Student: What is the target, and where is its site?

Tutor: It is a VanZ family protein from a Planctomycetales bacterium. The site is mostly helical and hydrophobic, with several arginines at its edges.

Student: The target sequence is MRKREPKTVIAGGPKATDVRLSREWLRRLLPFVFGIWLLSIFGTSSTVVRPNEFFRLIQQAFQLDENALQGFQVFWGAAWLLIVKGWHFTEFAVLLLLCVGTLRRLTGSLSPTKILAAALFCIAFAASDEWHQTFIPDRFGTLWDVGVDSLGVSLATWWCLRRLPRRN

The starting binder is DEEFKKYFSKFLDLLLGDGDDDDDIFDMIDSMLPFGFEFAKYLTKDFAEKMGLSEDQTDLLVIIMMNYHR

Co-folded model of the target and the binder:
């Protein structure tokens, strides 16, 4: 005896269903977030902030008198490299994680080969992004910047490789 | 100082822990995403305190500094 309609789909409890739907939405959005992240890196690398404009912005936003501005300039001289390059390190580590997540979403599985291919892509993107910067007036791009970006990619790559199941 | 150490401890626990399930990539992204901000905030804390900046003002300063393009 055949039923006229398919068997009823039984929804789980609200908590279980909500968590699964939220994670499935995140998985579906992952390639778009990856694309937006790539565009964000490219877009910010296409812009220039000059030192005078930066110091004026800080002075106005925080109402700094001349002595406080000089104090900030001393602080900035000591810290800017770590702050700016720390963000670039983070930015490319996240790029690798998004790339790996996208590959898993699109291909259905994850392997050391796919993780290493993602790493190669992210490093190539970092190099092409620095090369693109050489065409922007007053924009400063160096091989040193590619090195910092590659350290971020390398950390995330090691992290992903460590998370793979051991061979048995 | 204490906020960065707290964040970094949680980050290291996730980094070094055993994560086997499919949800690990989202946890990894969530853990990694704040690193640049928390590191920059750690570096900025002494200056912000000397200038009498509120926590909201310090956070704004850090965000502006991180987005500097030289």
């Amino acid at each position: 005896m055949r039923k006229r309609e398919p068997k009823t789909v039984i929804a789980g409890g609200p908590k279980a269903t909500d968590v699964r739907l939220s994670r499935e939405w995140l998985r579906r959005l992952l390639p778009f977030v990856f694309g937006i992240w790539l565009l964000s890196i490219f877009g910010t690398s296409s812009t220039v902030v000059r030192p005078n404009e930066f110091f004026r912005l800080i002075q106005q936003a925080f109402q700094l008198d001349e002595n406080a501005l000089q104090g900030f300039q001393v602080f900035w001289g000591a810290a800017w490299l770590l702050i700016v390059k720390g963000w670039h390190f983070t930015e490319f580590a996240v790029l690798l994680l998004l790339c790996v997540g996208t590959l898993r979403r699109l291909t259905g599985s994850l392997s050391p080969t796919k993780i290493l291919a993602a790493a190669l892509f992210c490093i190539a993107f970092a190099a092409s992004d620095e090369w693109h910067q050489t065409f922007i007036p007053d924009r400063f791009g160096t091989l040193w910047d590619v090195g910092v970006d590659s350290l971020g990619v390398s950390l995330a790559t090691w992290w992903c490789l460590r998370r793979l199941p051991r061979r048995n | 100082d204490e906020e960065f150490k707290k964040y970094f401890s949680k980050f290291l626990d996730l980094l070094l822990g055993d994560g086997d399930d499919d949800d690990d990539i989202f946890d990894m992204i969530d853990s990694m995403l704040p690193f640049g901000f928390e590191f920059a905030k750690y570096l900025t804390k002494d200056f912000a305190e000397k200038m009498g900046l509120s926590e909201d003002q310090t956070d704004l300063l850090v965000i502006i500094m991180m987005n500097y393009h030289r």

How do we judge replacements in it?

Tutor: Each trial is compared with the template, the best design so far. All structures and outcomes here are computed, not measured.

Student: What do L15M and I29G do?

Tutor: Predicted affinity is much lower. Binder L15 lies against target W158 and W159, and I29 against target L97 and L98. Methionine makes only glancing contact and glycine none that lasts, so lost hydrophobic packing is a likely cause.

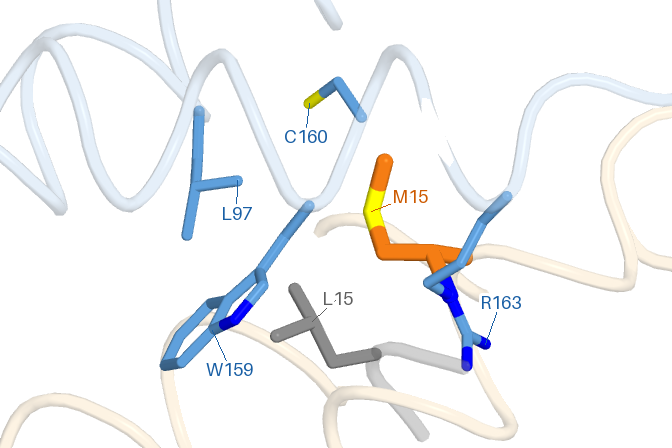
L15M near target L97, W159, C160 and R163, with the old binder overlaid on the new pose; old side chains are gray, new ones orange and target residues blue. These views use one predicted model apiece and draw its polar contacts as dashes; some don't hold up in repeat predictions, and the text doesn't count them.

Student: And L53G with M66Y?

Tutor: This design is predicted to bind far worse. Binder L53 grazes target F62 and M66 rests on target W87, but the variant cannot be placed reliably, leaving the cause unclear.

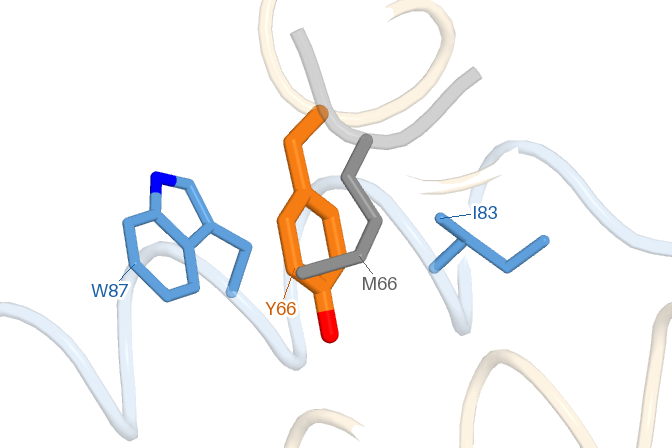
M66Y beside target I83 and W87.

Student: What about L16M and D23S?

Tutor: Predicted affinity is about the same. Methionine keeps the backbone hydrogen bond to target R162. Serine gives up the salt bridge to target R27, which appears dispensable.

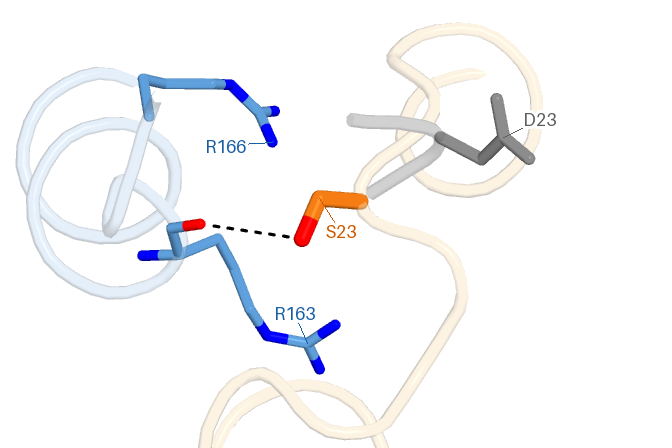
D23S near target R163 and R166, with the old binder overlaid on the new pose.

Student: How do S31G and M65R fare?

Tutor: They are predicted to weaken binding greatly. Binder S31 only brushes target W159, while M65 nestles among target F72, F75, W76 and I83. The new pose is uncertain, but a charge could be costly in that pocket, and glycine could loosen the binder's second helix.

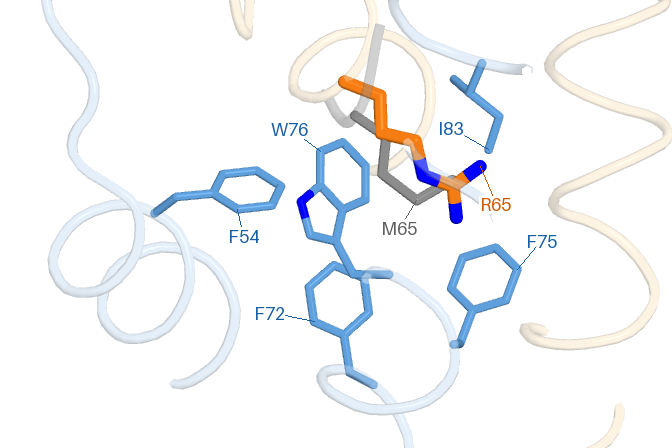
M65R with target F54, F72, F75, W76 and I83.

Student: What comes of L16F and Q57S?

Tutor: Predicted binding barely moves. Phenylalanine adds contact with target W158 and keeps the backbone bond to R162. Serine, like glutamine, touches target F62.

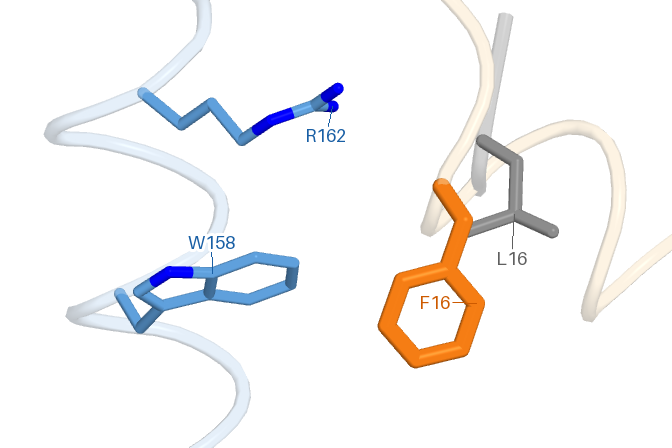
L16F beside target W158 and R162.

Student: And G19E with Y68P?

Tutor: Predicted affinity is lower. Binder position 19 skims target R163 either way. Proline loses the tyrosine's packing against target V49, F54, W76 and V84, and binder H69 loses its backbone bond to V49, which probably explains the drop.

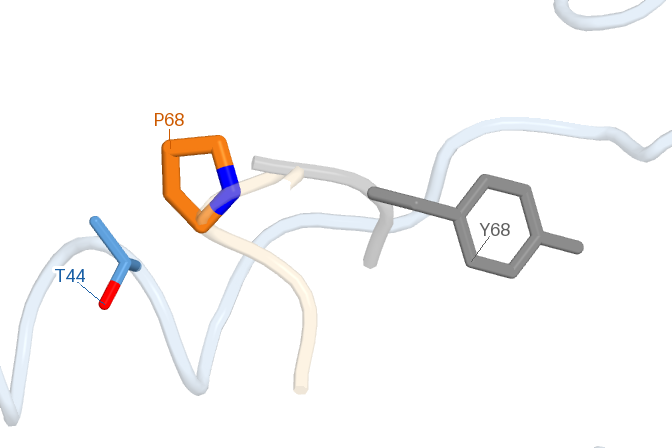
Y68P near target T44, with the old binder overlaid on the new pose.

Student: What happens with G19W and D24E?

Tutor: The design is predicted to bind much worse. Tryptophan hardly reaches target W159, and glutamate touches target R163 without the aspartate's salt bridge. Losing that bridge may matter, as may crowding the binder's loop.

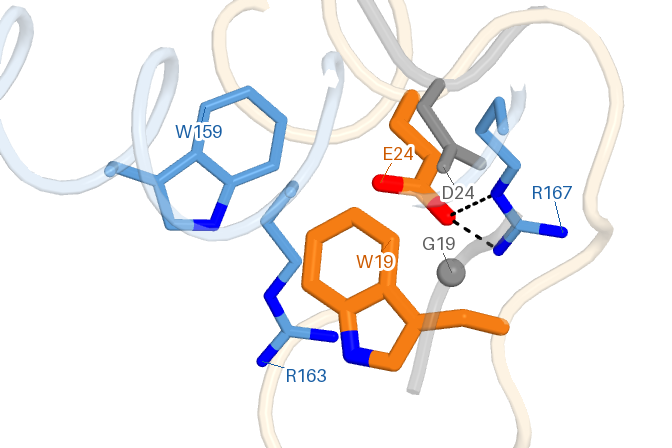
D24E and G19W near target W159, R163 and R167.

Student: How about L15F and D22E?

Tutor: Predicted affinity is essentially unchanged. Phenylalanine keeps target W158 and W159 and adds L155, but loses the backbone bond to R162. Glutamate retains the backbone bond to target R104.

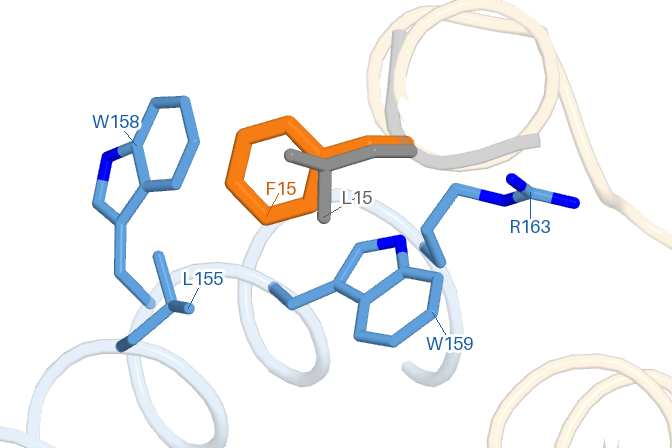
L15F with target L155, W158, W159 and R163.

Student: What do D22V and L33I do?

Tutor: They leave predicted binding about level. Valine loses the bond to target R104, while isoleucine sits against target W37 and V94 just as leucine does.

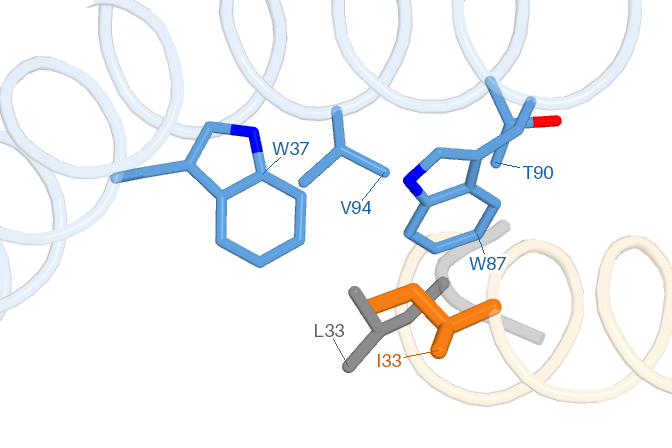
L33I among target W37, W87, T90 and V94.

Student: And M28L with Y68F?

Tutor: Predicted affinity is far lower. Leucine keeps target L97 and W159 but not C160 or R163, and phenylalanine loses target V84. Binder M32 also slips off target F89, T90 and V94. Either replacement could be responsible.

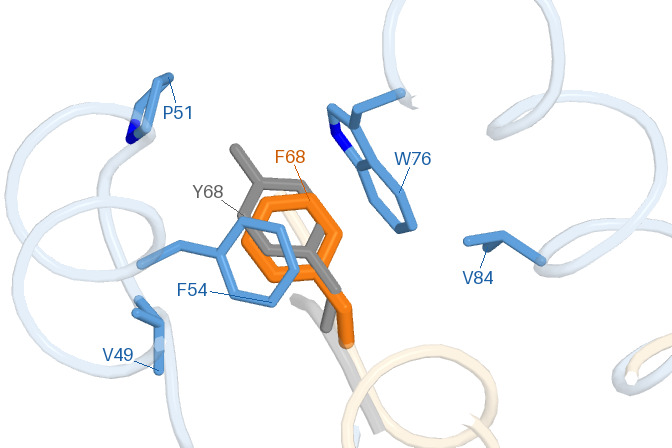
Y68F with target V49, P51, F54, W76 and V84.

Student: What about L14A and I25L?

Tutor: The design is predicted to bind about equally well. Alanine keeps its predecessor's contacts and adds a backbone bond to target W159. Leucine at 25 extends from target L97 to R104 and L164, without evident benefit.

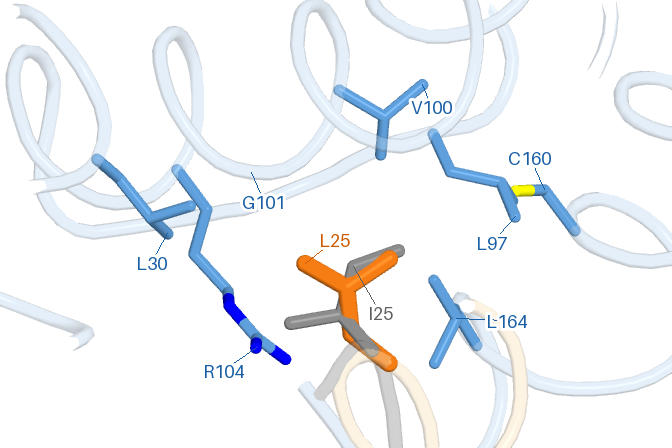
I25L near target L97, V100, G101, R104 and L164.

Student: How do I64K and R70V fare?

Tutor: Predicted affinity holds steady. Lysine keeps target I58 and trades F62 for A61. Valine loses the backbone bonds to target R139 and F140, suggesting the binder can do without them.

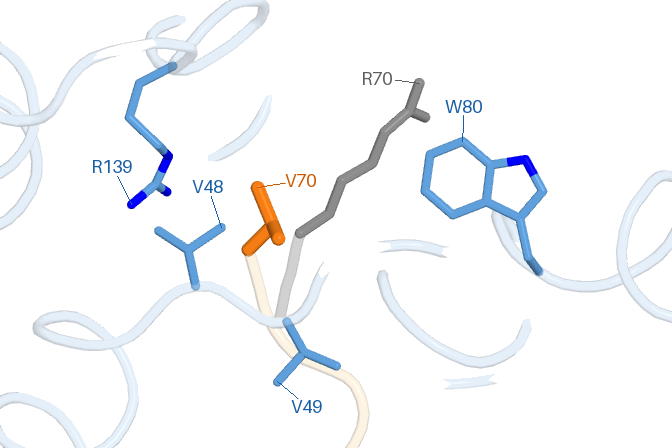
R70V near target V48, V49, W80 and R139.

Student: And L33T with H69Q?

Tutor: Predicted binding is again little changed. Threonine loses close packing with target W37 and V94, and glutamine loses target T44 and the backbone bond to V49. The contacts don't explain this tolerance.

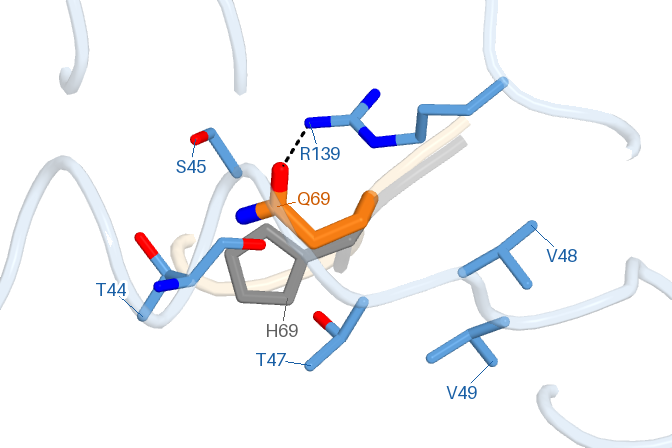
H69Q with target T44, S45, T47, V48, V49 and R139.

Student: What comes of M65Q and Y68F?

Tutor: The pair is predicted to weaken binding. Glutamine keeps target W76 and I83 but loses F72 and F75, perhaps being too polar for those rings. Phenylalanine trades target V84 for P51, and binder H69 loses its backbone bond to V49.

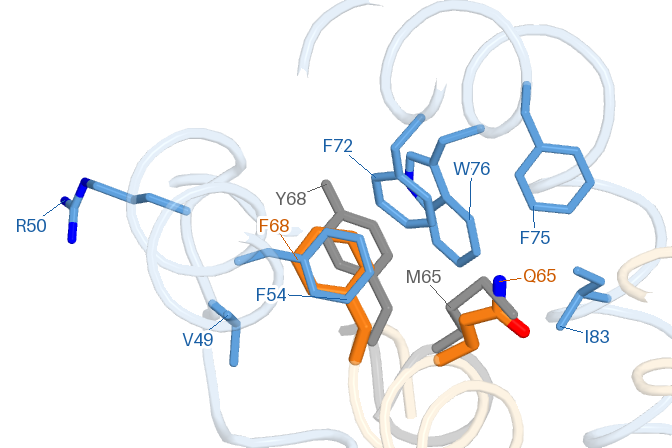
Y68F and M65Q with target V49, F54, F72, F75, W76 and I83.

Student: What about L14A and L33I?

Tutor: Predicted affinity is higher, and this becomes the template. Alanine exchanges packing against target W159 for a backbone bond to it, and isoleucine keeps target W37 and V94. Binder I29 gains target V94, and binder L43 gains target I83. The helices may seat better, though each replacement has appeared in a neutral pair, so neither earns sole credit.

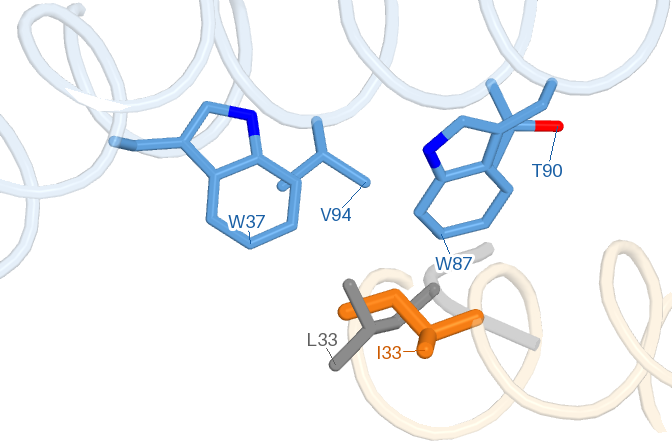
L33I among target W37, W87, T90 and V94.

Student: And D21S with R70Q?

Tutor: This design is predicted to bind better and becomes the template. Binder position 21 has no lasting target contact either way. In the previous template, binder R70 hydrogen bonds to target H88 and forms a salt bridge with D129; glutamine instead rests on target P51 and bonds through the backbone to R139. A neutral residue may suit that spot, but the contacts don't settle the cause.

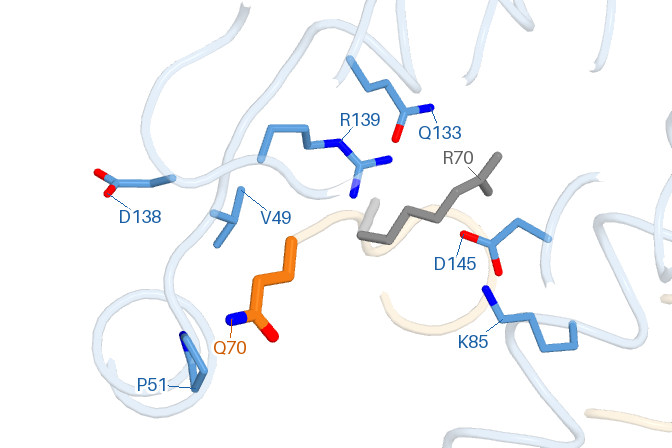
R70Q near target V49, P51, D138 and R139.

Student: What do L16G and M65Q do?

Tutor: Predicted affinity is lower, so the template stays. Binder position 16 just grazes target R162 before and after, though neighboring L15 loses target L155 and W158. Glutamine again gives up target F72 and F75, consistent with a hydrophobic preference there.

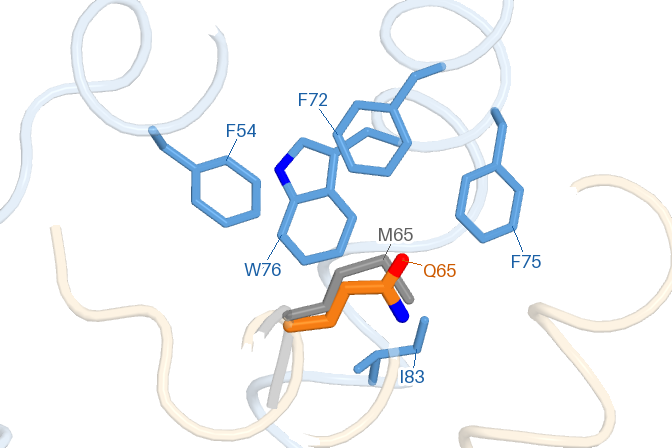
M65Q with target F54, F72, F75, W76 and I83.

Student: Which design is best overall?

Tutor: The one carrying L14A, D21S, L33I and R70Q. It is predicted to bind better than the start, with a confidently modelled interface.

Its sequence is DEEFKKYFSKFLDALLGDGDSDDDIFDMIDSMIPFGFEFAKYLTKDFAEKMGLSEDQTDLLVIIMMNYHQ

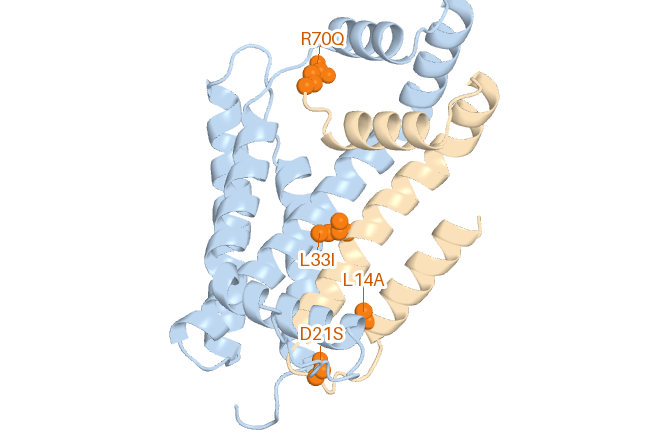
The final complex, with the target pale blue, the binder pale orange and side chains that differ from the start as orange spheres.

Student: So what does this target want from a binder?

Tutor: The predictions favor broad hydrophobic packing, though replacements always come in pairs, so individual preferences are inferences. They favor methionine at binder 65 among target F72, F75, W76 and I83, and tyrosine at 68 against target V49, F54 and W76. Binder M28 and I29 cover target L97, while leucine or phenylalanine at 15 suits target W158. Binder F26, F47 and L61 also pack at the interface but are untested.

At the edge, the predictions favor aspartate at binder 24, paired with target R163. Binder positions 22, 23, 57, 64 and 69 look more forgiving, and A14, S21, I33 and Q70 are the combination to keep. Avoid polar or charged residues at 65, proline or phenylalanine at 68, and be wary of introducing glycine, which accompanies lower predicted affinity wherever it is tried.